# Remodelling a nanobody interface on a putative aldolase

The target, a putative 4-hydroxy-4-methyl-2-oxoglutarate aldolase from Pseudomonadota: MTNWQDPRYKELSTAEISDALDFFGLPGPAHGLGCVTGDHKIMGRAFTVRFAPVDPLNAGTVGDFIDDVEETEIIVLDNEGRTDCTVWGGILSQIAKRKNLRGTVIHGVCRDSHEAMDCGYPIFSRGTFMRTGKDRVQVEEVGGAVSLGDVRVNPGDLLVGDRDGVVVIPFSRVLEVLERAVKTRQAEQDIIQATESGSSLRAAREALGYHTLQRKQAGQA

The starting nanobody: QVQLQESGGGLVQAGGSLRLSCAASGRNGYFLIMGWFRKAPGKEREFVAAIRVSGGPTYYADSVKGRFAFSRDNAKNTVYLQMNSLKPEDTAVYYCVADRRLNIDLENPNDWRYWGQGTQVTVSS

In silico complex, binder last:
């Protein structure tokens, strides 16, 4: 049983987690995504939905998947990074807030972002656009692997989002990545304290072994 | 964990009717398609019918077209197979099936990820 909700982990930034992923040689930072509905910190497990262009021979819909999302989960919508139509709007934002969901991350765009801002619902995306995905795209798979930028997201992977963007942690590696990130956070706080006491940055980093902490983990776990 | 539970099987005389139902239990997830397969003694699993749960066409095997009707309860994630004009060759274990992918090979039993336990239907001469 992995306790990814330990209070020590909730304070971690995406930058600290990114550095931990680098230590282990893992991908994770999702390029091109930011919070479009305010300044939110989110952490939760991925509920994945993949979209594809509409198939007129086997037409589907943009889906009702939200009824099956659990409150510790983050909805991850993969619209192939498209910015010309949306897969999330104001109705879904209000329902998601009412269900106490952790947020929505979109490989693509959303609309009605003011409604999500007004109710305090976190949305991370490539931006906003007003044009519906209805009759342009359809839900093709729920609960499979998806993409956020160049990063693979498997269902149940841990997502963390903040002002700097979104990072994905493979759930099978989540405890070691989070614990490493806690170590890095402590070392950085120790460096800051040393510089507040008069040390140069170079001297503080050398004394604390900071550059060695950030080396790739291959062979140095 | 999602589980599919069939009910409504039993013994019926030729020409009779039965209604099978299939309900999901546990964490249901969003199924995009649901269906039925059957396995008769000495035969491989055979596609019977499928329905897209968010709308769209219903599909039937040629052997059951016009006799079987597949429907969905829009509120309960439950599907029904109304089987009319039953024949002895309809005797089989009937399995509820589902998938969270939209485009699968409907007639290939190995493409479907979620399977029920099965319910026996016996049609006597």

The site has three parts: target Phe47 with the acidic Glu70 and Glu73, a mostly looped stretch from Asn58 to Asp68, and a strand from Gln138 to Val142. The nanobody's CDR1 loop reaches all three, CDR2 meets Asn58 and Thr61, and CDR3 pairs with the strand through backbone hydrogen bonds.

Numbering is sequential along each chain, with no antibody scheme. Every structure and binding effect here is computed rather than measured. Each mutant is built on and compared with the reference, the best design so far.

## Asn28Arg and Asp111Glu

Together, Asn28Arg and Asp111Glu are predicted to improve binding greatly, and this mutant becomes the reference. In CDR1, Asn28 only grazes target Asp68, whereas Arg28 lies against Phe47 and forms salt bridges with Glu70 and Glu73. A long, positive side chain suits an aromatic ring flanked by acids. CDR3 residue 111 makes no lasting contact in either form, so the arginine is the likelier cause, though it is not tested alone.

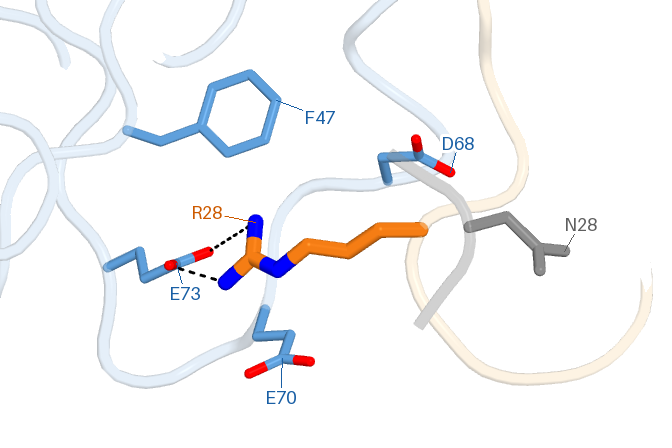
Asn28Arg near target Phe47, Asp68, Glu70 and Glu73, with the old side chain gray, the new one orange and target residues blue. Each close-up shows one of several predicted models, with close polar atoms joined by dashes; the discussion ignores those that don't recur across predictions.

## Leu32Val

Leu32Val in CDR1 is predicted to impair binding severely. Leucine rests on Val139, Glu141 and Val142 of the target strand, while valine, a carbon shorter, scarcely reaches the two valines. Binder Ser54 also loses its contact with Thr61, and binder Asn103 its hydrogen bond to Glu140. Hydrophobic character alone is apparently not enough here.

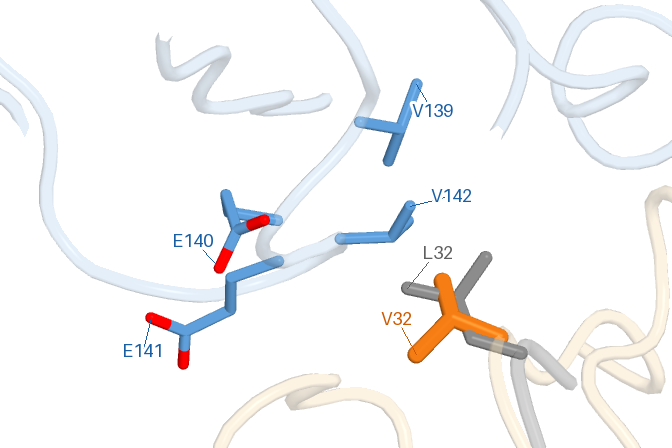
Leu32Val beside target Val139, Glu140, Glu141 and Val142.

## Gly55Ser

In CDR2, Gly55Ser is predicted to improve binding and is kept. Glycine has no stable contact, and serine only brushes target Ala59, Gly60 and Thr61. So light a touch hardly explains the gain, although replacing a flexible glycine may steady the loop.

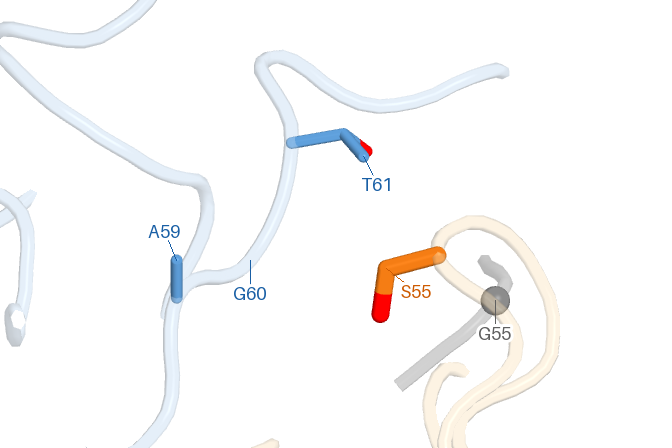
Gly55Ser beside target Ala59, Gly60 and Thr61.

## Leu32Trp and Ser54His

Combining Leu32Trp with Ser54His is predicted to impair binding sharply. In the reference, Leu32 sits on the target strand and Ser54 on target Thr61, but the mutant cannot be placed reliably. Either ring might crowd its surroundings, and their effects cannot be separated.

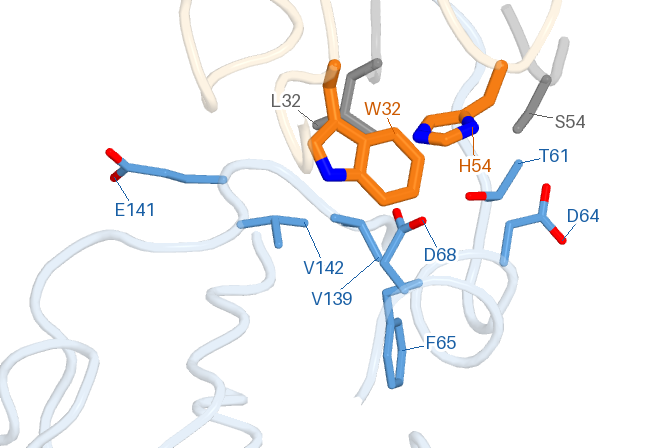
Leu32Trp and Ser54His with target residues including Thr61, Asp64, Val139 and Val142.

## Ser54Val and Arg101Thr

The pair Ser54Val and Arg101Thr is predicted to impair binding greatly. Valine removes a hydroxyl next to target Thr61, and threonine shortens the CDR3 side chain that lies along Glu141. With no trustworthy model of this complex, the cause stays open.

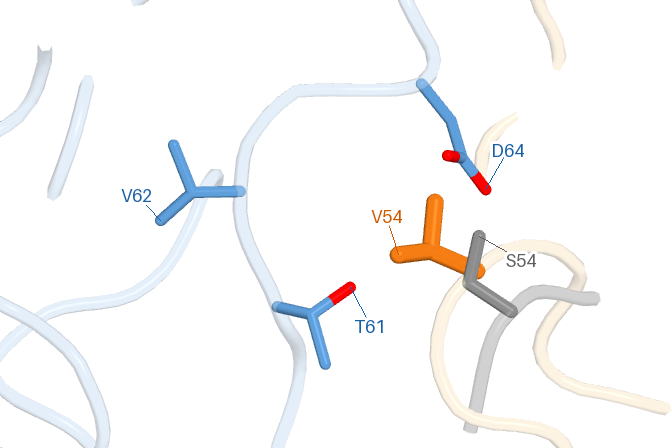
Ser54Val near target Thr61, Val62 and Asp64.

## Ser54Leu and Arg100Trp

Ser54Leu with Arg100Trp is predicted to impair binding heavily, and the binding mode is again uncertain. In the reference, Arg100 of CDR3 leans on target Val142 and shares a backbone hydrogen bond with it. Tryptophan could disturb that pairing, or leucine could fit poorly by Thr61.

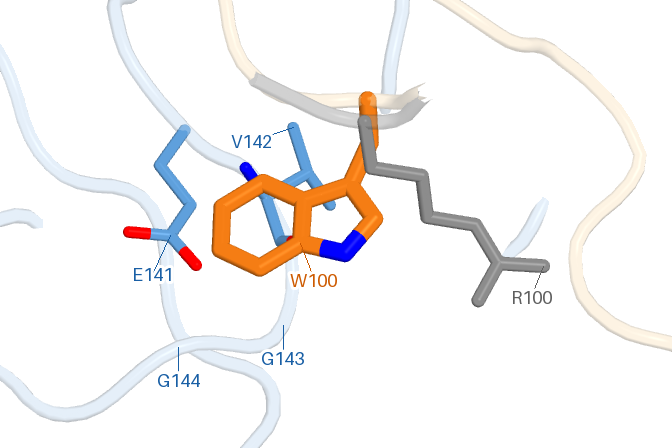
Arg100Trp laid onto the reference pose, near target Glu141, Val142, Gly143 and Gly144.

## Ser54Asn and Arg101Tyr

Introducing Ser54Asn and Arg101Tyr is predicted to impair binding severely, leaving the reference unchanged. Asparagine keeps position 54 polar, while tyrosine removes a positive charge beside target Glu141. That charge may matter, but no dependable pose emerges to show it.

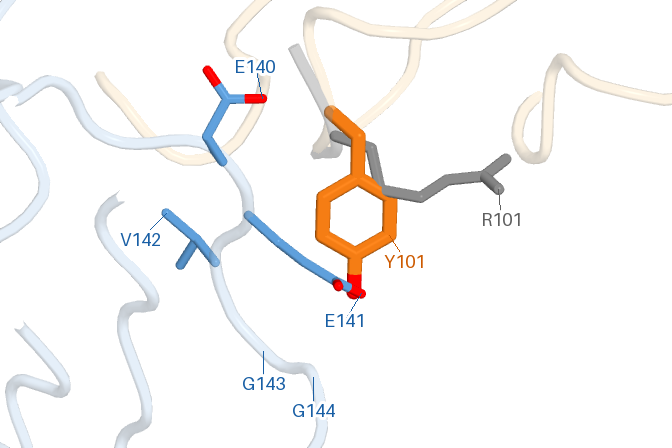
Arg101Tyr laid onto the reference pose, alongside target Glu140 through Gly144.

## Arg28Trp and Leu32Met

The CDR1 combination of Arg28Trp and Leu32Met is predicted to impair binding greatly. Trp28 holds none of arginine's contacts with target Phe47, Glu70 and Glu73, although binder Arg27 steps in to touch all three. Met32 retains only Val139, and binder Tyr30 lets go of Asp64 and Phe65. The disturbance seems to spread through the loop.

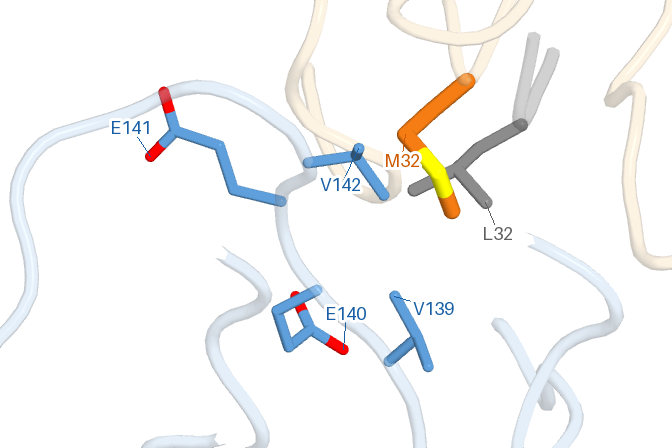
Leu32Met beside target Val139 through Val142.

## Gly29Ser and Pro57Asn

Gly29Ser plus Pro57Asn is predicted to improve binding, and both join the reference. CDR1 residue 29 keeps its backbone hydrogen bond to target Asp68. In CDR2, Asn57 just reaches Ala59 where proline had no steady contact, and Ser54 gains a hydrogen bond to Thr61. The direct contacts change little, so the benefit may come from how the loops settle.

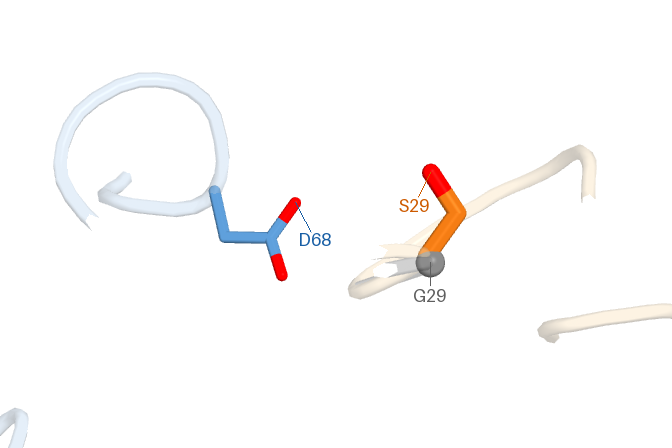
Gly29Ser next to target Asp68.

## Arg28Gln and Ser29Arg

Arg28Gln with Ser29Arg, which moves the arginine along by one position, is predicted to impair binding sharply. Gln28 gives up the packing on target Phe47, the hydrogen bond to the Asp68 backbone and the salt bridge with Glu73. Arg29 merely skims Asp68, losing serine's backbone bond. Net charge is unchanged, which suggests that the placement of the charge matters.

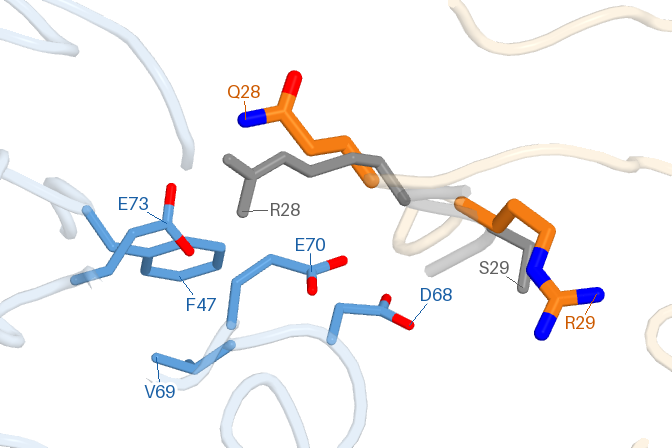
Arg28Gln and Ser29Arg near target Phe47, Asp68, Glu70 and Glu73.

## Val53Pro and Ser54Gln

Pairing Val53Pro with Ser54Gln is predicted to improve binding, giving a new reference. Ser54 contacts only target Thr61. Gln54 gives up the hydrogen bond there but extends across Thr61, Gly63 and Asp64, bonding to both the backbone and side chain of Asp64. Binder Asn57 also gains a hydrogen bond to the Ala59 backbone.

Position 54 can therefore hold a larger residue, and glutamine's flexible reach and amide tip plausibly suit it. Pro53, like valine, stays off the target but may help by shaping CDR2.

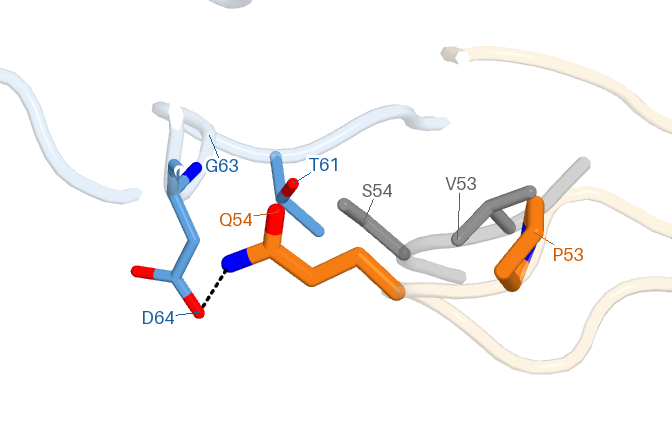
Ser54Gln and Val53Pro near target Thr61, Gly63 and Asp64.

## Arg101Glu and Asn103Tyr

In CDR3, Arg101Glu with Asn103Tyr is predicted to impair binding severely. Glu101 still lies against target Glu141, now bringing two negative charges together. Tyr103 trades asparagine's hydrogen bond to Glu140 for one to target Asp55 and rests on both, while binder Leu32 loses Val142. Repulsion is a reasonable explanation, though the tyrosine may contribute.

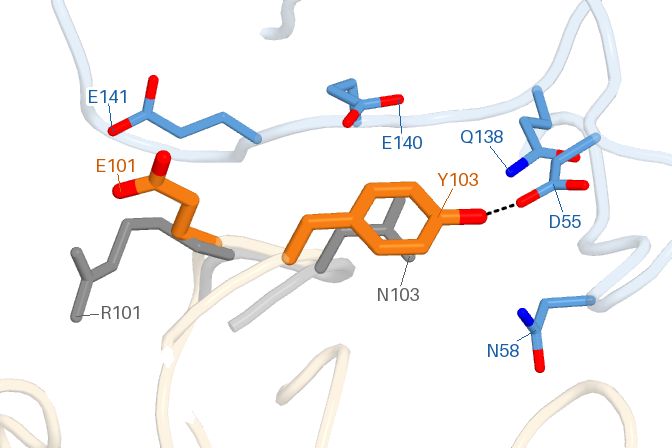
Asn103Tyr and Arg101Glu with target residues including Asp55, Glu140 and Glu141.

## Tyr30Arg

On its own, Tyr30Arg is predicted to impair binding. This CDR1 tyrosine covers target Gly63, Asp64, Phe65 and Val142 and hydrogen-bonds to the Asp64 backbone. Arginine engages only Asp68, and binder Ser29 loses its bond to that residue. Even on an acidic surface, added positive charge seems a poor exchange for a ring spanning loop and strand.

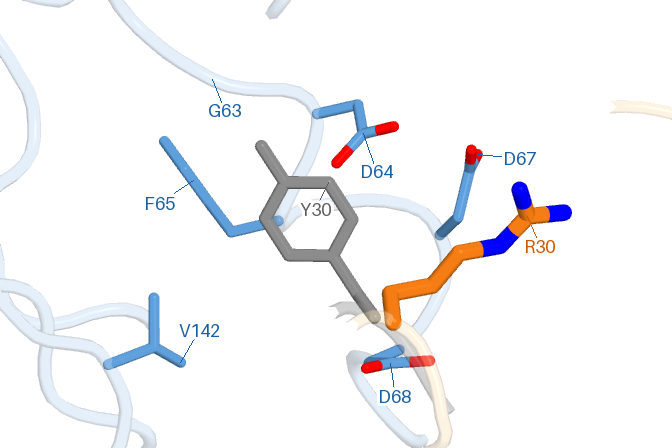
Tyr30Arg among target residues including Gly63, Asp64, Phe65, Asp68 and Val142.

## Ser29Lys and Gln54Thr

Making Ser29Lys and Gln54Thr together is predicted to impair binding, so neither is kept. Lys29 preserves the backbone bond to target Asp68, but Thr54 touches only Thr61, forfeiting Gly63 and both hydrogen bonds to Asp64. The shorter reach at 54 is the more visible explanation, although lysine cannot be excluded.

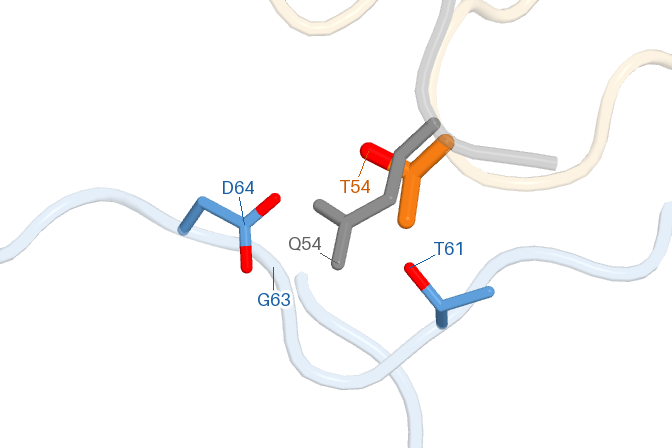
Gln54Thr near target Thr61, Gly63 and Asp64.

## The resulting design

The best design carries Asn28Arg, Gly29Ser, Val53Pro, Ser54Gln, Gly55Ser, Pro57Asn and Asp111Glu, and is predicted to bind far better than the starting nanobody.

Its sequence: QVQLQESGGGLVQAGGSLRLSCAASGRRSYFLIMGWFRKAPGKEREFVAAIRPQSGNTYYADSVKGRFAFSRDNAKNTVYLQMNSLKPEDTAVYYCVADRRLNIDLENPNEWRYWGQGTQVTVSS

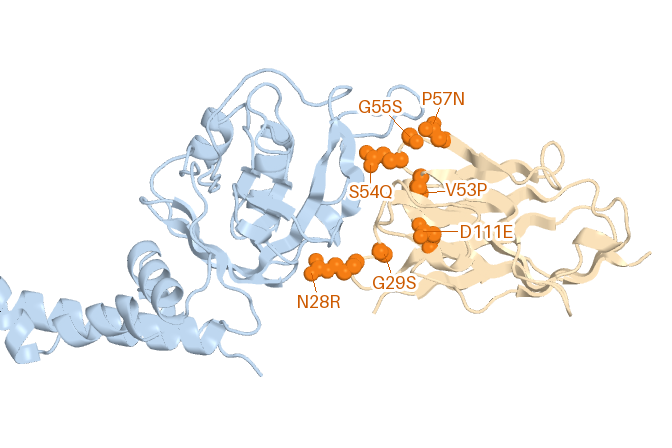
The final complex, with the target pale blue, the binder pale orange and side chains that differ from the start as orange spheres.

## What this target wants

In CDR1, the predictions favor arginine at 28 against target Phe47 and Glu73, with binder Arg27 pairing with Glu70. They also favor tyrosine at 30 to bridge the target's loop and strand, and leucine at 32 on the strand's valines. In CDR2, they prefer a long, polar glutamine at 54 reaching target Asp64, tested alongside Pro53, and serine over glycine at 55. In CDR3, the favored design keeps the backbone pairing of Arg100 and Leu102 with the strand, Arg101 beside target Glu141, and Asn103 bonded to Glu140.

The predictions argue against shortening Leu32 or exchanging Tyr30 for arginine. Less directly, since the evidence comes from paired substitutions, they also discourage moving the arginine from 28, shortening Gln54 or placing an acid at 101.